Design review: a nanobody against a hexapeptide repeat protein

The binder covers a patch of loops on a bacterial transferase hexapeptide repeat protein from Eubacteriales, where aromatic and aliphatic side chains lie among polar groups and exposed backbone. The target sequence may be a single domain of that protein.

Target: MFFVHRVLINARRIVITAYYRFVYRDRFVYGQHFKFRGNFKLYIEPTGRVEFGDNCFVNNYFSATSIKKIKIGNDCIFGEGVKIYDHNHKYSEKNAGISIHSQGFTSKEVSIGNNCWIASNVTILAGVHIGDNCVIGANCLIYKDVPAGSVIKHKEELMGGIQ

Starting nanobody: DVQLQESGGGSVQAGGSLTLSCTASGLDSRATLMGWYRQAPGKERELIATILSATRIGYKDSVQGRFIITRDNTGDNTKSTVTLQMNRLKPEDTAVYYCNTEDLWTGKETWGQGTRVTVSS

Co-folded model of the target and the binder:
Amino acid sequence: MFFVHRVLINARRIVITAYYRFVYRDRFVYGQHFKFRGNFKLYIEPTGRVEFGDNCFVNNYFSATSIKKIKIGNDCIFGEGVKIYDHNHKYSEKNAGISIHSQGFTSKEVSIGNNCWIASNVTILAGVHIGDNCVIGANCLIYKDVPAGSVIKHKEELMGGIQ
Amino acid sequence: DVQLQESGGGSVQAGGSLTLSCTASGLDSRATLMGWYRQAPGKERELIATILSATRIGYKDSVQGRFIITRDNTGDNTKSTVTLQMNRLKPEDTAVYYCNTEDLWTGKETWGQGTRVTVSS
């Protein structure tokens, strides 16, 4: 049973990889020994690109949505439920009264260096550059650049009348 | 379940040094962040140092250069001991220091009981 489960996981990964390579072609690129588990989701617009380097491992429920570029270096590990976006809907007071959907998108490249551990439920927003050798703790929302060698942990702040 | 054993602490005069130690077991040391938080009277608990490995260390600015965190893992990676060397201590470093672990796969945290550090002027 243990061997059968591993074989099925590997076969599914190969099929899903082939599917994304067929659909996205040069917009989805990965290196040697790239592996992922279940519910691996890529949404790459015609203008977008998602790249993984060598020896990356992606746990369950990874999601990347790209209209510009998401580049990930070598030897990165992603925990469950990691989400990466290289864009936001545009909105301005000048265009108030026009649907947010109709105002288009802003986009900025996202990059992650080599040898990073992105823990569970981390969300990475447009324009973020994470340097090499970073550890991003679980549940972090990353909206600013992270210098190489950083260890970031989530800090929860509860607001309201809780007693 | 992760088990934590804290040691060290006590009272010291300003300019002195103390060493805190925390041994964690029941974990995978390669996938667990360890470090210290502190809570001064009347203040929120704050992260001061965290470590995954010798090349992956974070410090709060107020302790950078004065505090040194190191980590020693057992060969089977089921136990880990972190050490916080606190140098050039100031009265504002007076707090209860809590060892903390975070499992990088799950996000689960485990907290120590706390170790009191008092720095007198």

Residues are numbered sequentially along each chain, not by an antibody scheme. Every structure here is computed, and every outcome comes from comparing modelled interfaces rather than from measurement.

At the start, the binder's CDR3 lies across target F57, N59, I77 and W117, while CDR2 covers target N115, V135 and V151. Framework and CDR3 side chains gather around target K153. Each candidate makes substitutions in the binder and is compared with the baseline, the best design up to that point.

Candidate 1. My read on G58S is a probable gain in affinity. In CDR2, the glycine only grazes target V151. The serine rests against that valine and hydrogen bonds to its backbone, so the gain plausibly comes from placing a small polar group beside an available partner. G58S joins the baseline.

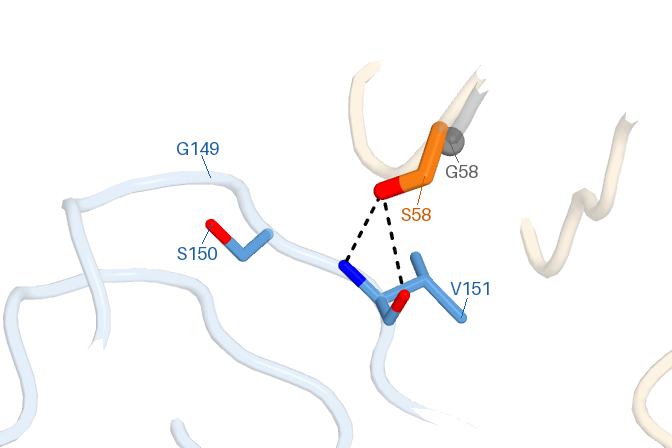
G58S near target G149, S150 and V151, with the old side chain in gray, the new one in orange and target residues in blue. Here and below, any dashes link polar atoms that lie close in one sampled model; the text goes by what most predictions agree on, which may be fewer bonds.

Candidate 2. The E102D variant's predicted affinity decreases sharply. In CDR3, E102 touches target G137, hydrogen bonds to the backbone of target A138 and forms a salt bridge with target K153. The variant cannot be placed reliably. Aspartate keeps the charge but is one carbon shorter, and may be unable to reach both polar partners. E102 stays.

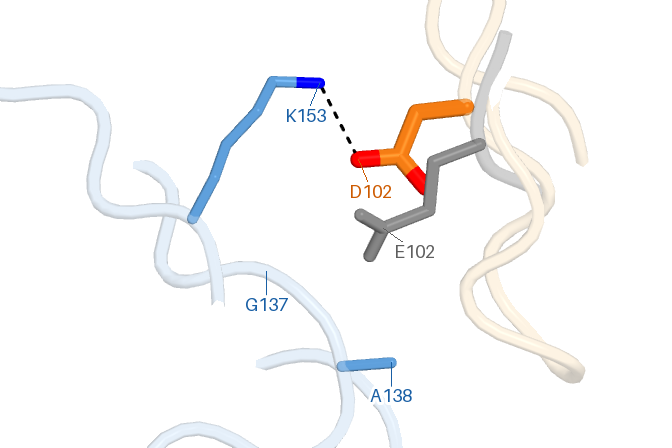
E102D with target G137, A138 and K153.

Candidate 3. Benchmarked against the baseline, T50Y ranks lower for predicted binding. The CDR2 threonine sits against target V151, whereas the tyrosine variant has no dependable modelled position. A large, rigid ring may be more than this space can take, and the substitution is dropped.

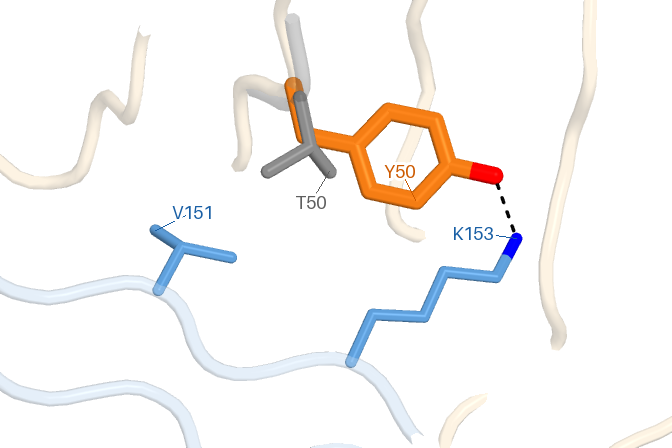
T50Y with target V151 and K153.

Candidate 4. For L33D/I57V, expected affinity is much lower than the baseline's. L33 in CDR1 lies against target V151 and K153, while I57 in CDR2 only brushes target G149 and V151. The variant's placement is uncertain. Putting a charge into the leucine's nonpolar contact seems the likelier cause, but the two effects cannot be separated. Neither substitution is kept.

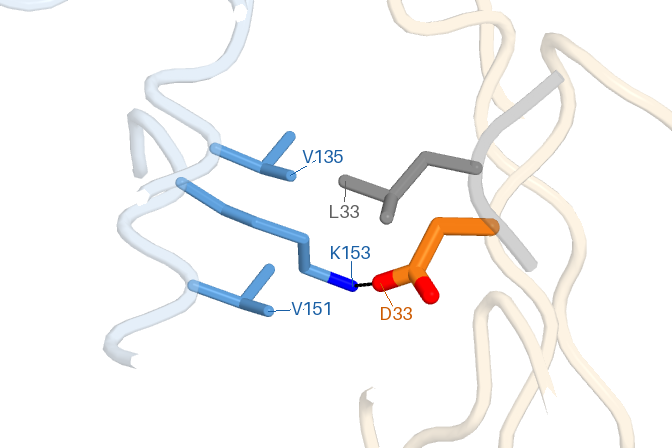
L33D, one of the two substitutions, with target V135, V151 and K153.

Candidate 5. Following L104D, the complex is predicted to be far less stable. This CDR3 leucine nestles among target W117, A119 and V135, and with aspartate no convincing arrangement emerges. A carboxylate would probably shed water here without finding a compensating charge. L104 is retained.

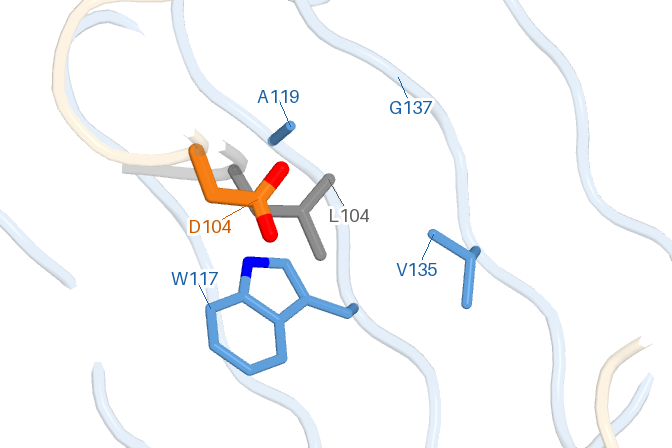
L104D, laid onto the earlier design's pose, with target W117, A119, V135 and G137.

Candidate 6. I read G107F as a probable large loss in affinity. The CDR3 glycine makes only glancing contact with target A138, and the variant does not settle into a trustworthy position. The old contact explains little, though the loop may need glycine's backbone freedom or lack room for a ring. G107 stays.

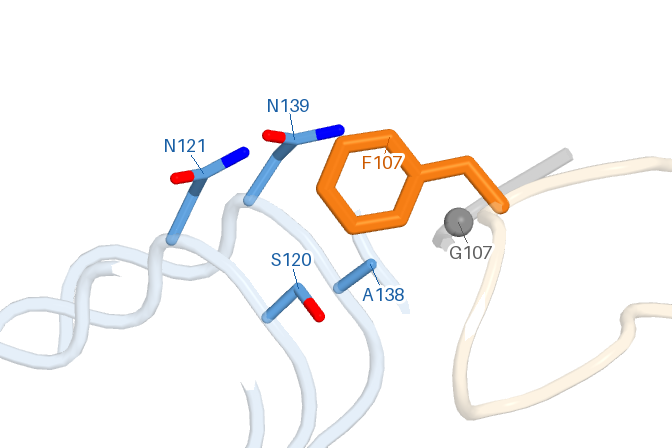
G107F with target S120, N121, A138 and N139.

Candidate 7. The L104I variant's computed affinity decreases. Leucine's contacts with target W117, A119 and V135 give way to an unresolved binding mode. Isoleucine is the same size and similarly nonpolar, but branches closer to the backbone. Together with the aspartate result, this suggests that the site needs both hydrophobicity and leucine's shape. The baseline is unchanged.

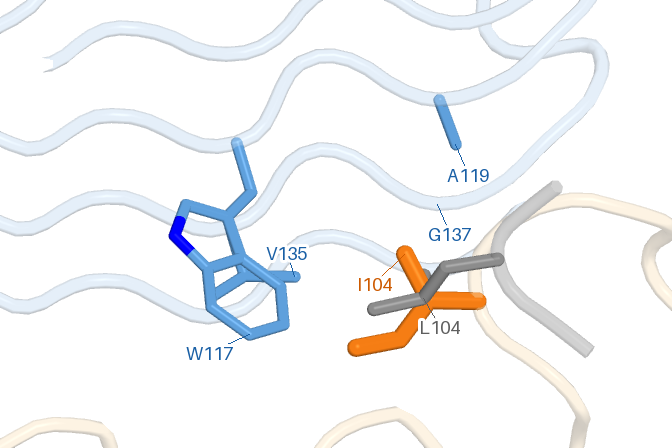
L104I with target W117, A119, V135 and G137.

Candidate 8. Against the baseline, W105F ranks lower for modelled binding. The CDR3 tryptophan spans target F57, N59, I77, G79 and W117, and its backbone hydrogen bonds to target S120. Phenylalanine keeps target F57, I77 and W117 but loses the rest. New hydrogen bonds run from its backbone to that of target E80, and from the backbones of binder T106 and G107 to target S120. These apparently do not make up for the smaller ring, so W105 stays.

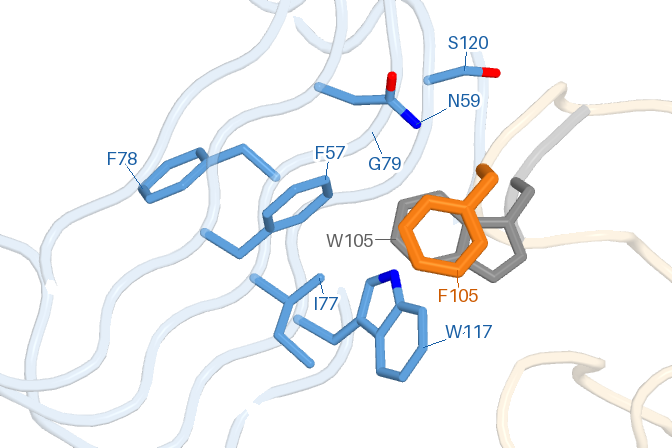
W105F with target F57, N59, I77, G79, W117 and S120.

Candidate 9. With R30H, predicted affinity is much lower. R30 in CDR1 has only a fleeting contact with target W117, and the histidine variant cannot be positioned with confidence. The contacts do not explain so large a loss. R30 is kept.

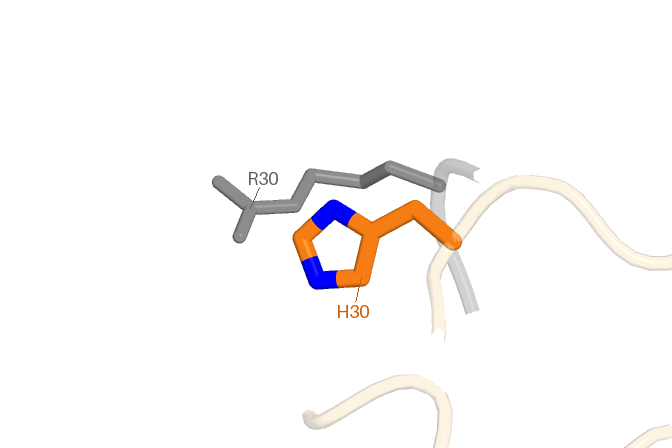
R30H, with no target residue close enough to be drawn.

Candidate 10. Following L52F, the modelled complex is more stable. The CDR2 leucine touches target V135, and phenylalanine holds that contact while extending to target W117. Wider coverage of this nonpolar surface seems to outweigh the loss of the hydrogen bond from binder Y37 to target K153. L52F is carried forward alongside G58S.

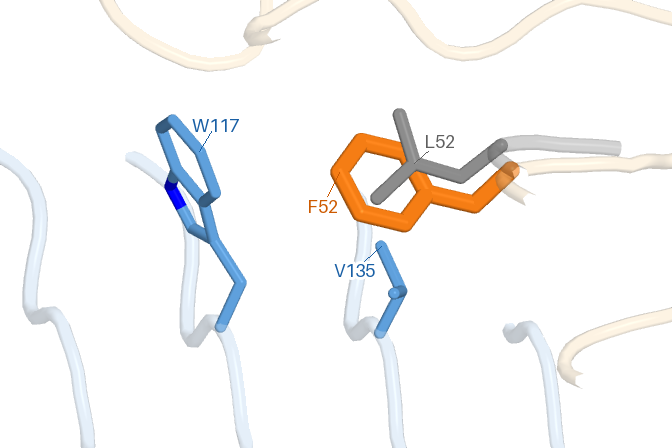
L52F with target W117 and V135.

Candidate 11. My read on A31W/W105R is a probable loss in affinity. In CDR1, the new tryptophan meets target W117, just as the alanine does. Arginine at binder position 105 keeps the backbone hydrogen bond to target S120 but gives up the packing against target F57, I77 and W117. Binder T50 gains a contact with target K153. The lost aromatic packing is a plausible cause, although neither substitution is tested alone. Both are dropped.

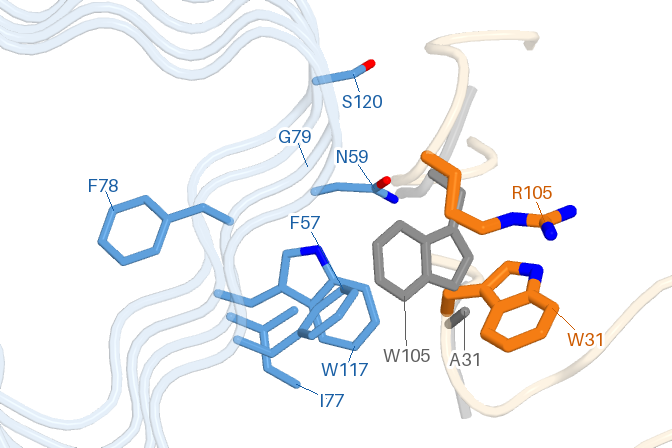
W105R and A31W, with target residues including F57, N59, I77, W117 and S120.

Candidate 12. The S58R/L104I variant's expected affinity decreases steeply. In the baseline, S58 touches target V151 and bonds to its backbone, while L104 contacts target W117 and V135. No reliable complex emerges for the variant. L104I alone was unfavorable on an earlier baseline, and a long arginine in serine's place may add to the cost. Neither is adopted.

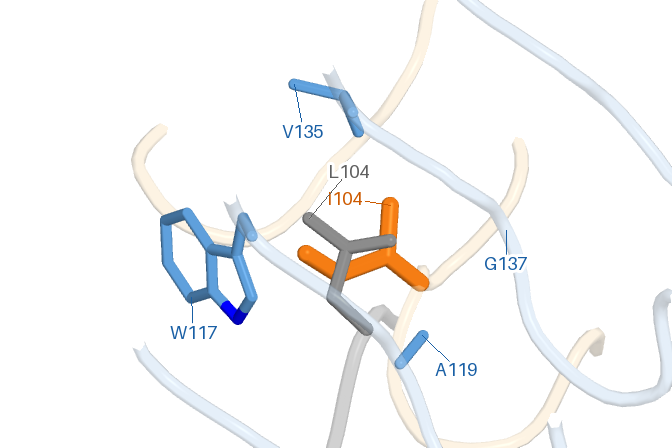
L104I, one of the two substitutions, with target W117, A119, V135 and G137.

Candidate 13. Benchmarked against the baseline, R56K ranks higher for predicted binding. At this CDR2 position, both side chains hydrogen bond to the backbone of target N115 and lie against target N133. Lysine also contacts target V135, perhaps because its slimmer tip lets the chain settle closer while keeping the positive charge. R56K enters the baseline.

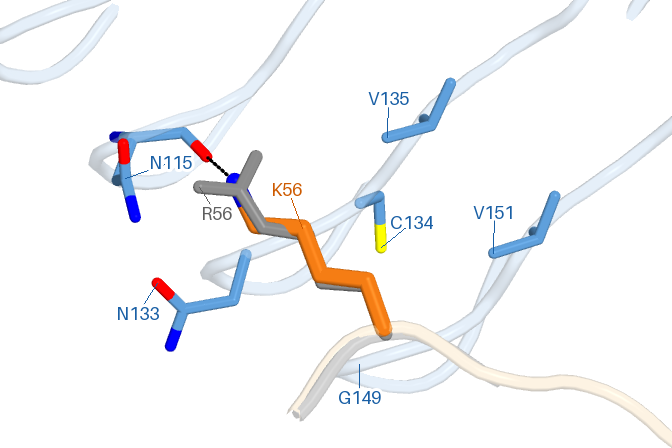
R56K with target N115, N133, V135 and V151.

Candidate 14. For E102Q, computed affinity is lower. Glutamine touches target A138 and keeps the hydrogen bond to its backbone, but loses the target G137 contact and the salt bridge to target K153. Binder Y37 regains its bond to that lysine, and the backbones of binder L104 and W105 bond to those of target S120 and E80, respectively. Meanwhile, the bonds from binder S58 to target V151 and from binder W105 to target S120 disappear. Taken with E102D, this suggests that both charge and length matter. E102 stays.

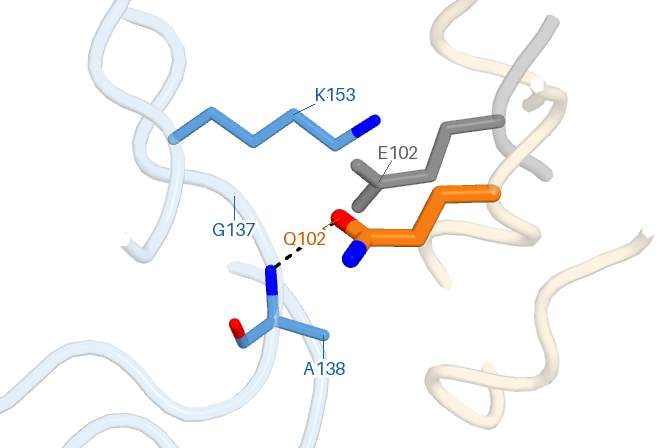
E102Q with target G137, A138 and K153.

Candidate 15. Following T50L/I57T, the complex is predicted to be more stable. Leucine keeps the threonine's contact with target V151 and reaches target K153, while binder position 57 remains peripheral. Binder L33 loses its packing against both target residues, as though L50 takes over the role. In CDR3, E102 gains packing against target A138, and backbone bonding to target S120 passes from W105 to L104 and T106. A flexible aliphatic chain may fit where tyrosine does not, but the gain belongs to the pair. Both are carried forward.

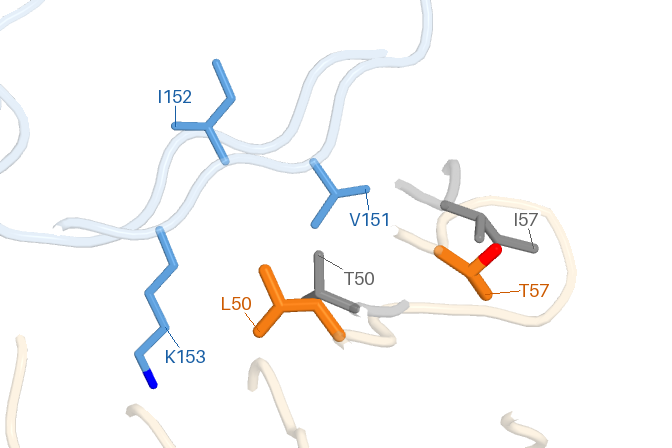
T50L and I57T with target V151, I152 and K153.

Candidate 16. I read L33V as a probable loss in affinity. L33 now only skims target G137, V151, I152 and K153, whereas valine packs against target V151. Binder K56 bonds to the backbone of target N115, binder E102 gains packing against target K153, and a bond to target S120 shifts from binder T106 to W105. Framework L47 loses its contact with target K153. These mixed changes give no clear explanation, though leucine may support its neighbors. L33 is retained.

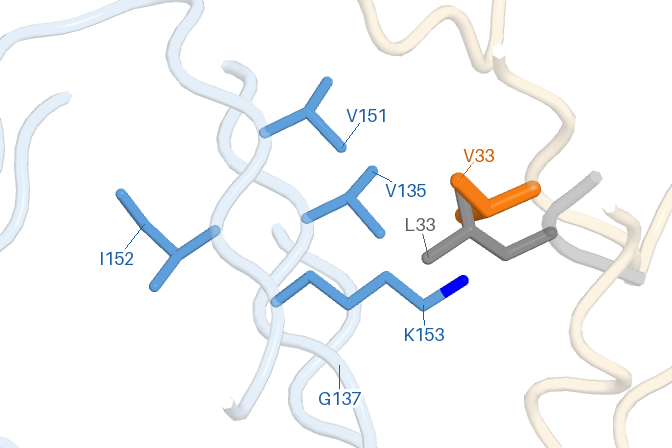
L33V with target V135, G137, V151, I152 and K153.

Candidate 17. The T55R variant's predicted affinity is about maintained. Neither threonine nor arginine at this CDR2 position makes lasting contact with the target, which is consistent with the added charge having little effect. The baseline keeps T55.

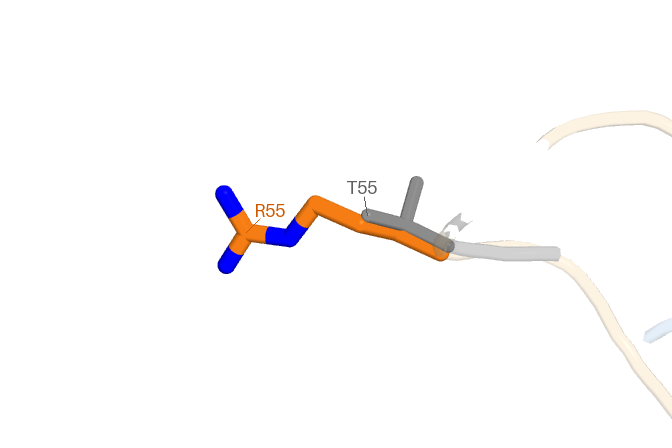
T55R, with no target residue close enough to be drawn.

Candidate 18. Against the baseline, L50T/T55R ranks far lower for modelled binding. L50 lies against target V151 and K153, T55 has no regular partner, and the variant's placement is unreliable. Since T55R alone makes little difference, removing the leucine is the likely cause. That supports a role for L50 in the T50L/I57T gain, although an interaction between substitutions remains possible. The baseline stands.

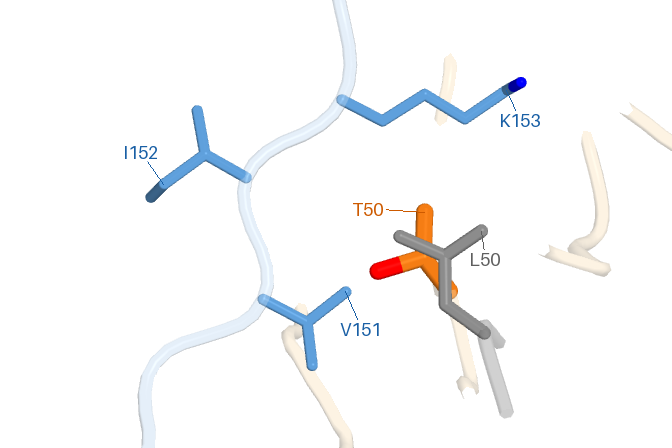
L50T, one of the two substitutions, with target V151, I152 and K153.

The best design overall is candidate 15, carrying T50L/L52F/R56K/I57T/G58S, all in CDR2. Its predicted binding is far better than the starting nanobody's, and its interface is modelled with moderate confidence.

Final nanobody: DVQLQESGGGSVQAGGSLTLSCTASGLDSRATLMGWYRQAPGKERELIALIFSATKTSYKDSVQGRFIITRDNTGDNTKSTVTLQMNRLKPEDTAVYYCNTEDLWTGKETWGQGTRVTVSS

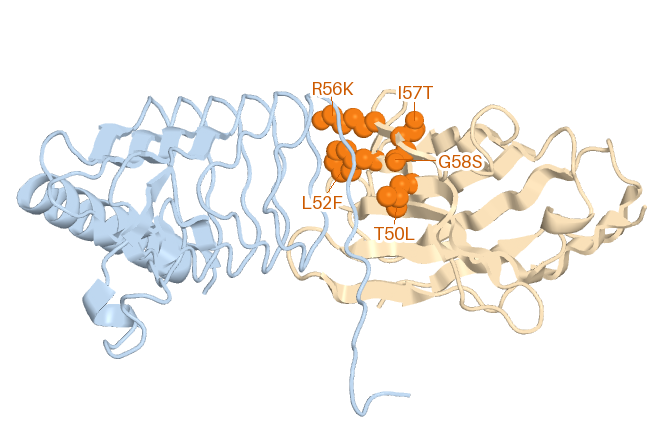
The whole final complex, with the target in pale blue, the binder in pale orange and side chains that differ from the start as orange spheres.

On this target, the predictions favor conserving CDR3. Binder W105 spreads a large aromatic ring over target F57, N59, I77, G79 and W117, and binder L104 fits among target W117, A119 and V135. Binder E102 has the length and charge to link the backbone of target A138 with target K153, a lysine also engaged by binder Y37, L47, N100 and E109. The CDR3 backbone supplies hydrogen bonds to target E80 and S120.

In CDR2, the predictions favor leucine at 50 against target V151 and K153, phenylalanine at 52 over target V135, lysine at 56 beside target N133, and serine at 58 against target V151. The hydrogen bonds from binder K56 and S58 vary between models, so their packing is the more consistent feature. Binder position 55 tolerates arginine, and the contribution of binder T57 alone is unknown.

The predictions argue against shortening or neutralizing binder E102, putting a charge or an early branch at 104, shrinking the ring at 105, or adding bulky rings at 50 or 107. They also favor keeping binder R30 and L33, whose light contacts with the target are no guarantee that they can be replaced.